# Side-chain preferences of a nanobody against ribosomal protein L30

The surface this nanobody covers on 50S ribosomal protein L30, from Pseudomonadota, consists of two helices, a short loop and part of a strand. It mixes small and hydrophobic residues with several charged side chains.

Target sequence: MKLEQFLNKKIKVEQVKSGLKLNDRQKANLIGLGLRGIGSSVEIVATQAILGMIRKIKQIVKITN

Starting nanobody: EVQLVESGGGLVQPGGSLTLSCAASGFTVSGYPMAWYRQAPGKKRELVAGISLEGRTLYMDSVKGRFTISRDNAKNSVYLQMNSLRAEDTAVYYCATLQLIRGTWDLVWGQGTLVTVSS

Folding the sequences together gives this model.
Amino acid sequence: MKLEQFLNKKIKVEQVKSGLKLNDRQKANLIGLGLRGIGSSVEIVATQAILGMIRKIKQIVKITN
Amino acid sequence: EVQLVESGGGLVQPGGSLTLSCAASGFTVSGYPMAWYRQAPGKKRELVAGISLEGRTLYMDSVKGRFTISRDNAKNSVYLQMNSLRAEDTAVYYCATLQLIRGTWDLVWGQGTLVTVSS
């Protein structure tokens, strides 16, 4: 996954897997993105901070451009 | 130095209310995700409520409609309003935030505040 290609672009991030088994740090990154459960999505500008959060939980989210 | 200091815990009857406060220093709460976690005796720490980087609030299912997380940027503080408290809400409550530490996002924790719900 080439997350850098999204830098400074508006992206849609969708939660596709449950966050229930994530550790505290991973859950915090899910919260940081604003995702509220499977099927939840947010549209957000992909700052370095946002991409860093996605990277921490890439196994449970997807990006739709 | 990034620090979080929780307060407002105490003993309360079932059905009662408490407001927890988290005073932040070393960073501005409006620029970072904020969360409340709790740990009951003998259990793993669990997420209770959070505020995203963009300001969206999130709650675990068992507290939805009873707890409210909020942020006061002027006081650089985060709050957890807890209503309709139940015995299972008894726990040490921790405020937490994500910080960039050694090139990666990681959690910084407060010391915790004890909430006891007992008849």

All structures and effects here come from computed predictions, not measurements. Residues are numbered sequentially along each chain, without an antibody numbering scheme. Each design makes substitutions in the parent, the best binder so far, and is compared with it.

1. Judged against the starting parent, W105F+D106S has a far looser predicted hold on the target. The parent's W105 lies against target A49, G52 and M53 and hydrogen-bonds to the A49 backbone, while binder D106 forms a salt bridge with target R25. The variant cannot be placed reliably, and either CDR3 substitution could be responsible.

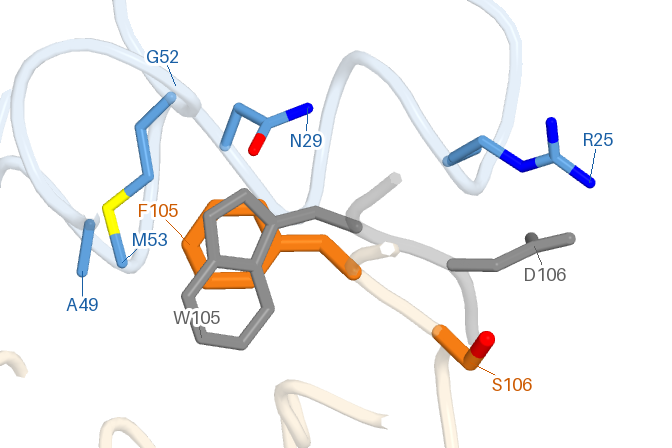
W105F+D106S near target R25, A49, G52 and M53, with old side chains gray, new ones orange and target residues blue. Throughout, dashed lines are the polar contacts of just the one model drawn; a bond that most other predictions lack is treated as absent in the text.

2. With L107V, predicted binding drops sharply. Binder L107 rests on target D24, R25 and A28 along one helix, and with valine no dependable complex emerges. Both side chains are hydrophobic, so leucine's extra reach or its shape probably matters.

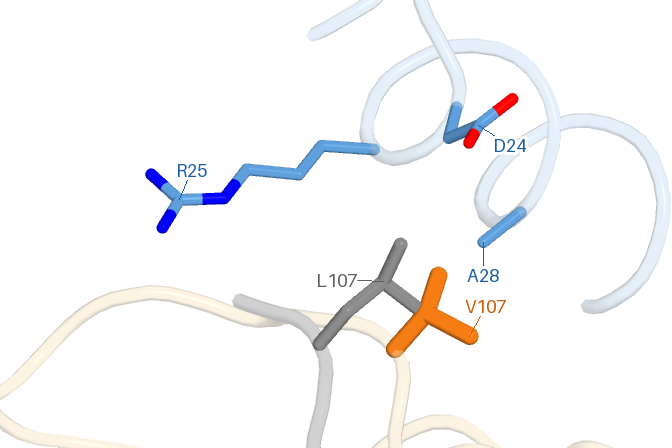
L107V beside target D24, R25 and A28.

3. For I51M+D106W, the computed binding outlook is negative. Binder position 51 only grazes target I31 with either side chain. Tryptophan still touches target R25 but cannot replace the salt bridge, a plausible cost. Binder L53 gains contact with target M53, but CDR3 loses a hydrogen bond to target K56 and packing against G52 and A28.

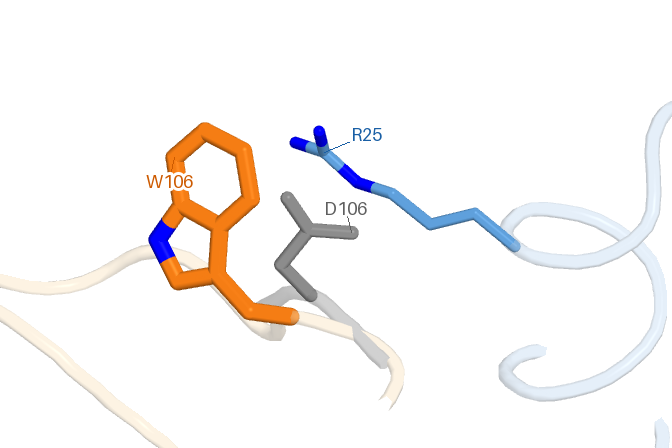
D106W beside target R25.

4. The L53K+W105M change seems, in the prediction, to hurt badly. The parent's L53 touches target I50 and shares a backbone hydrogen bond with target G32. Lysine brings charge to this nonpolar spot, and methionine lacks tryptophan's broad ring and hydrogen-bond donor. Either might explain why the variant finds no convincing placement.

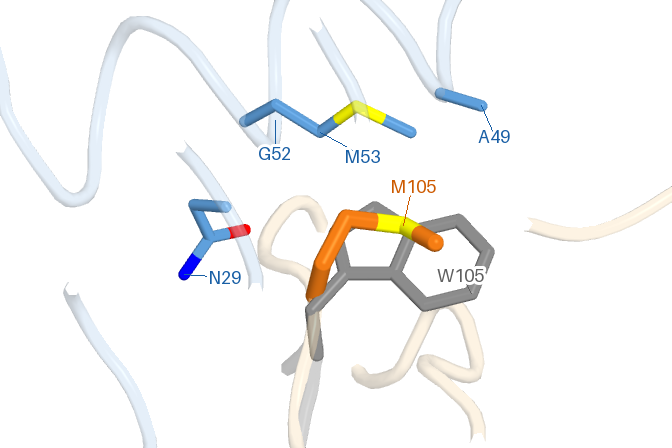
W105M near target N29, A49, G52 and M53.

5. Following T57L+T104D, the target is expected to be bound far better than by the parent. Binder position 57 loses its backbone hydrogen bond to target R36 and makes no lasting contact. T104 hydrogen-bonds to target K56, whereas the new aspartate only brushes it. Attraction between these opposite charges may help, but the contacts do not explain the gain, and neither substitution is tested alone. Both carry forward in the new parent.

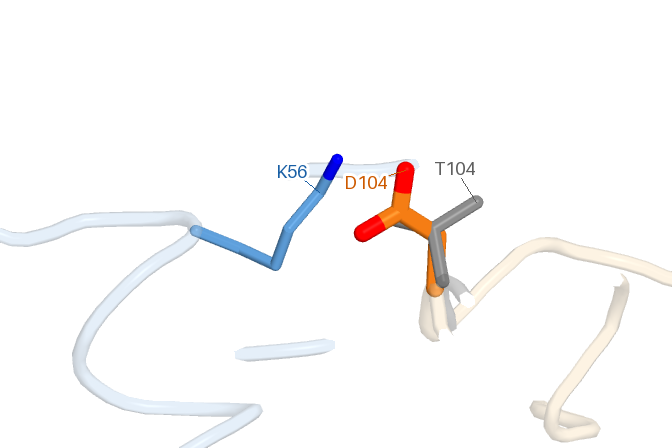
T104D beside target K56.

6. Compared with this parent, S52T has a much looser modelled grip. Binder S52 sits against target G32, while threonine merely skims target residues I31 through G34. The binder's framework residues Y37 and R45 also let go of target D24. The extra methyl group may crowd a close fit and shift the nanobody.

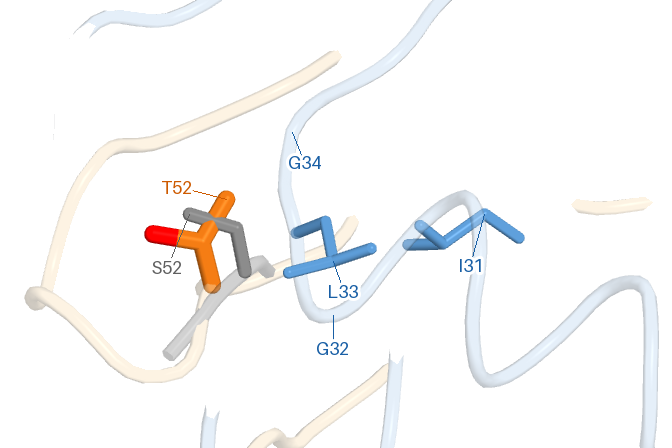
S52T alongside target I31, G32, L33 and G34.

7. Given E54D+R56Y, predicted binding falls steeply. The shorter acid loses steady contact with target I44. Tyrosine still touches target R36 but gives up arginine's packing and backbone hydrogen bond at target G34, and binder L58 leaves target L35. Thinner coverage by CDR2 is a likely cause, though the share of each substitution is unknown.

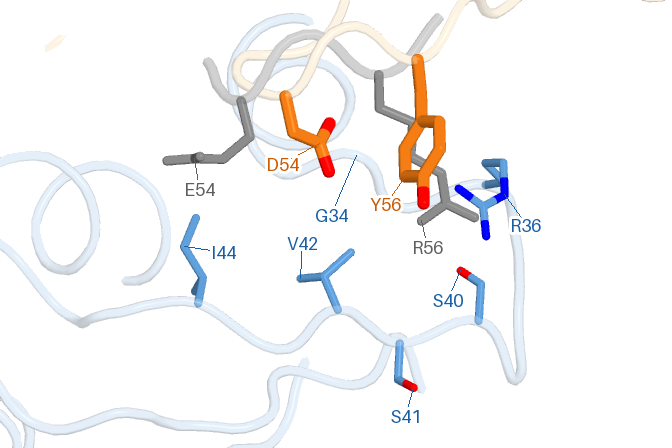
E54D+R56Y near target G34, R36, V42 and I44.

8. The computed outlook for I51R is strongly negative. Both side chains make only glancing contact with target I31. Binder R56 gains contacts with target S41 and V42, while binder L58 loses target L35. These shifts explain little; perhaps a charge here disturbs the nanobody's own packing beneath CDR2.

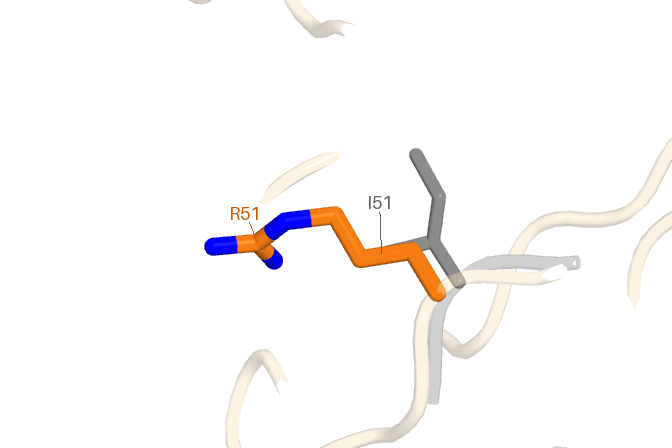
I51R, with no target residue close enough to be drawn.

9. The D104E+L107W change is predicted to hurt greatly. Glutamate forms a salt bridge with target K56, and binder R56 picks up target V42. Tryptophan, however, keeps only target A28 of leucine's partners, trading D24 and R25 for I31, and binder Y37 and R45 detach from target D24. The disruption along this helix probably outweighs the new ion pair.

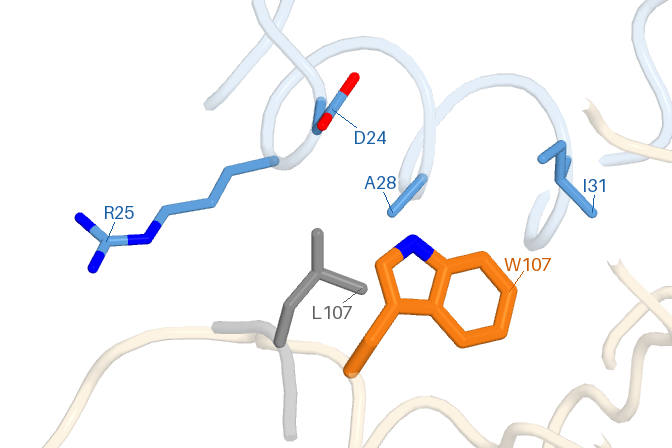
L107W among target D24, R25, A28 and I31.

10. After L58I, the target is expected to be bound better than by the parent. Leucine touches target I31, G34, L35 and R36, and isoleucine keeps all but L35. No added contact accounts for the gain, though branching nearer the backbone may suit this loop. The design becomes the parent, carrying T57L+L58I+T104D.

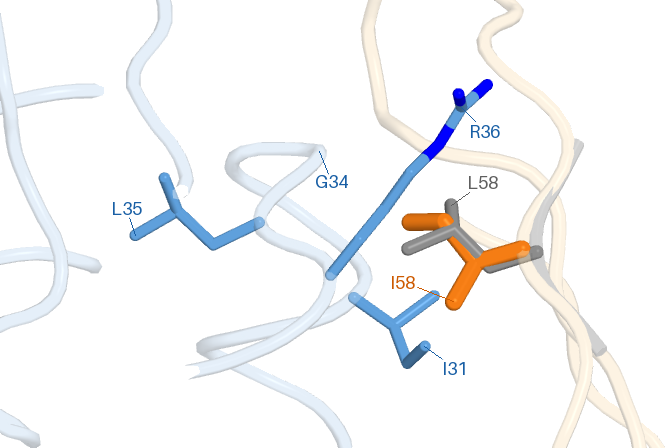
L58I beside target I31, G34, L35 and R36.

11. Set against the new parent, I51A+L53I has a far weaker predicted hold. Alanine remains at the fringe of target I31. Binder position 53 keeps its backbone bond to target G32 and its contact with target M53 but loses target I50. That loss, or reduced support inside the nanobody from the small alanine, could be the cause.

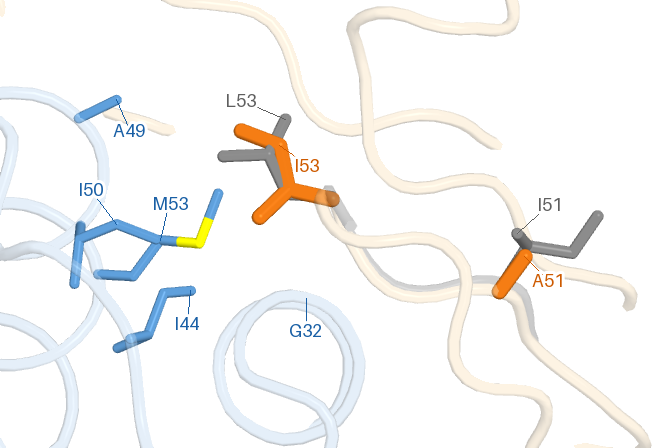
I51A+L53I near target G32, I50 and M53.

12. With S52Y+E54Y, modelled binding drops a long way. In the parent these positions meet target G32 and I44 respectively, but the variant has no trustworthy bound arrangement. A ring at binder position 52 may be too bulky, consistent with S52T, although E54Y could also contribute.

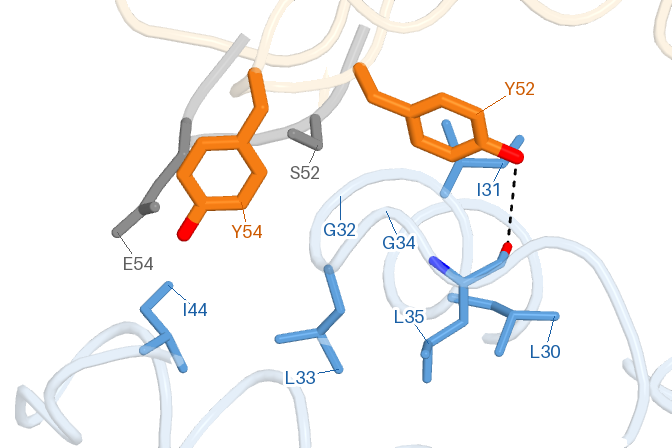
S52Y+E54Y near target I31, G32, L33, G34 and I44.

13. For L57P+I58Q, the predicted outlook is very poor. In the current parent, the backbone of L57 does hydrogen-bond to target R36; proline, which has no backbone NH, only grazes that residue. Glutamine retains target I31 and R36 and bonds to the target L35 backbone, but loses G34. The new bond apparently cannot offset a constrained backbone, reduced nonpolar packing, or both.

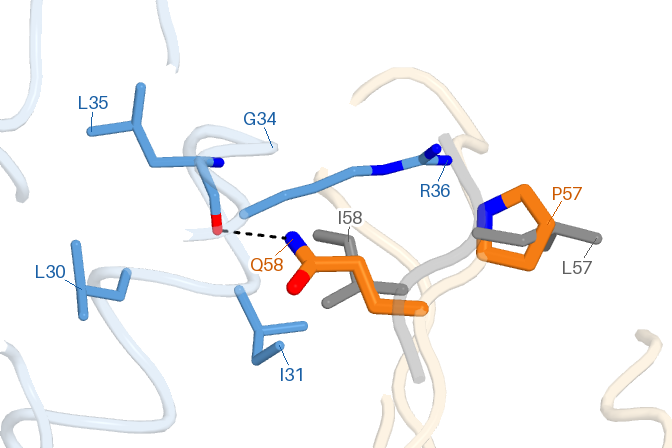
L57P+I58Q beside target I31, G34, L35 and R36.

14. The L53V+E54D change appears, as modelled, to do considerable harm. Valine keeps the backbone bond to target G32 and the contacts with target I50 and M53, and adds packing against G32. Aspartate still reaches target I44. Both side chains are shorter, but the contacts offer no clear explanation.

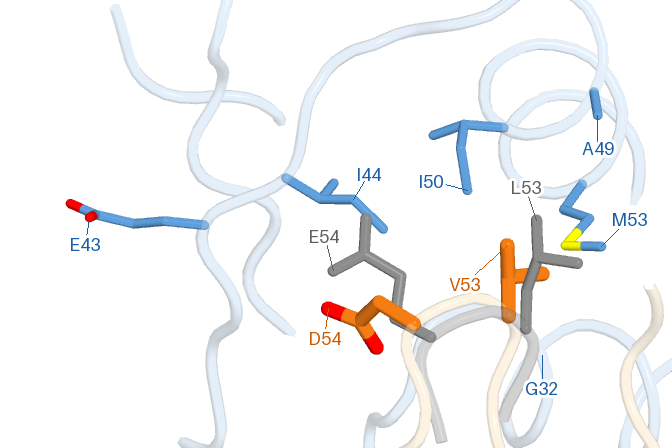
L53V+E54D near target G32, I44, I50 and M53.

15. Following R56K, the target is predicted to be bound about as well as by the parent, which stays in place. Lysine still touches target G34 but loses the hydrogen bond there and the contacts with target R36 and V42. Binder D104 also slips away from target K56. Relief of the repulsion between the old arginine and target R36 may balance these losses.

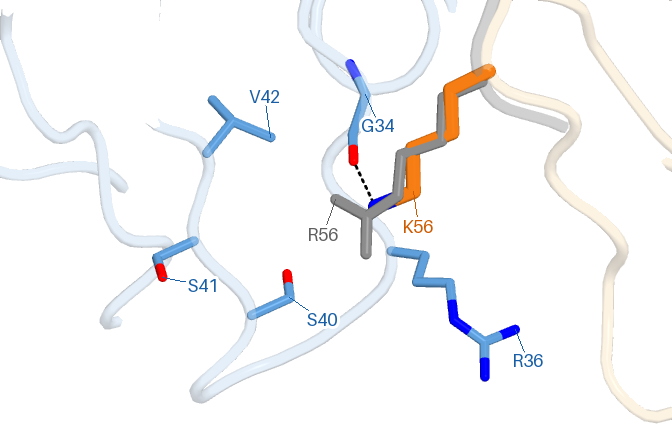
R56K near target G34, R36 and V42.

16. Relative to the parent, L53I+I58N has a much looser computed hold. Isoleucine again loses target I50, asparagine keeps target I31 and R36 but not G34, and binder D104 loses its packing against target K56. Poorer nonpolar fit at either CDR2 position is a reasonable inference.

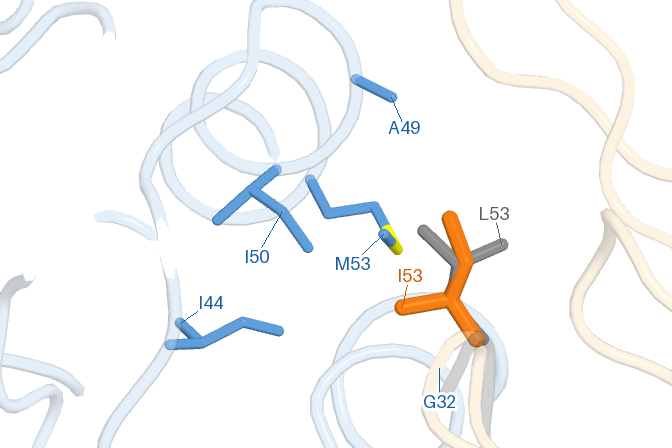
L53I near target G32, I50 and M53.

17. Given L53M+E54I, expected binding declines sharply. Methionine preserves leucine's interactions with target G32, I50 and M53, and isoleucine still meets target I44. The contacts leave the result unexplained, though the lost negative charge or altered shapes may matter.

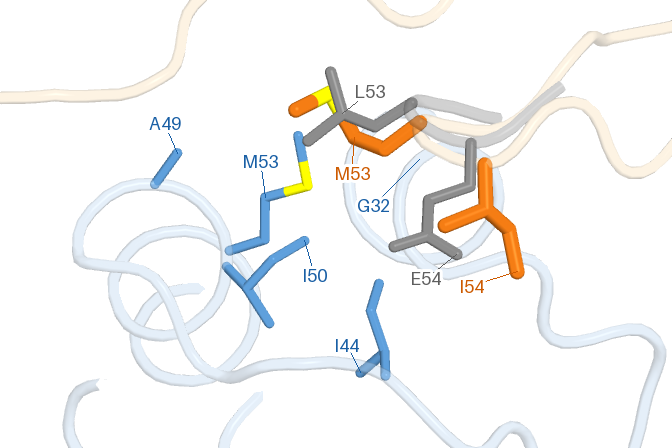
L53M+E54I near target G32, I44, I50 and M53.

The best design overall is design 10, which carries T57L+L58I+T104D. It has a confidently modelled interface and is predicted to bind far better than the start.

Its sequence: EVQLVESGGGLVQPGGSLTLSCAASGFTVSGYPMAWYRQAPGKKRELVAGISLEGRLIYMDSVKGRFTISRDNAKNSVYLQMNSLRAEDTAVYYCATLQLIRGDWDLVWGQGTLVTVSS

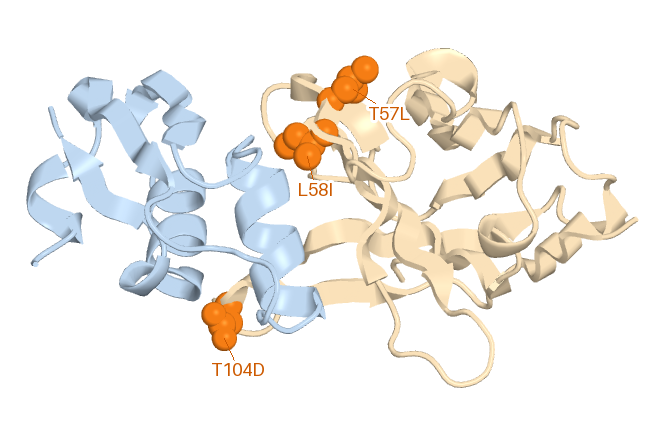
The whole final complex, with the target pale blue, the binder pale orange and the side chains of T57L+L58I+T104D as orange spheres.

What does this target want from a binder? In CDR3, the predictions favor leucine at 107 against target D24, R25 and A28, and tryptophan at 105 over target A49, G52 and M53. They also favor acids at binder positions 104 and 106, which form salt bridges with target K56 and R25 in the best design. Of these four positions, only 107 is varied alone. The binder's framework contributes too, with Y37 and R45 holding target D24.

In CDR2, the predictions favor a small serine at 52 against target G32 and isoleucine at 58 against target I31, G34 and R36. Binder I51 is worth keeping despite its slight contact, and binder position 56 accepts arginine or lysine. Paired substitutions support the binder's L53, E54 and L57, with less certainty about each.

The predictions argue against extra bulk at binder position 52, arginine at 51 and valine at 107, and more tentatively against tryptophan at 107, proline at 57 and polar side chains at 58. Even conservative swaps can be costly on this surface, and a new hydrogen bond or salt bridge does not ensure better predicted binding when other contacts are lost.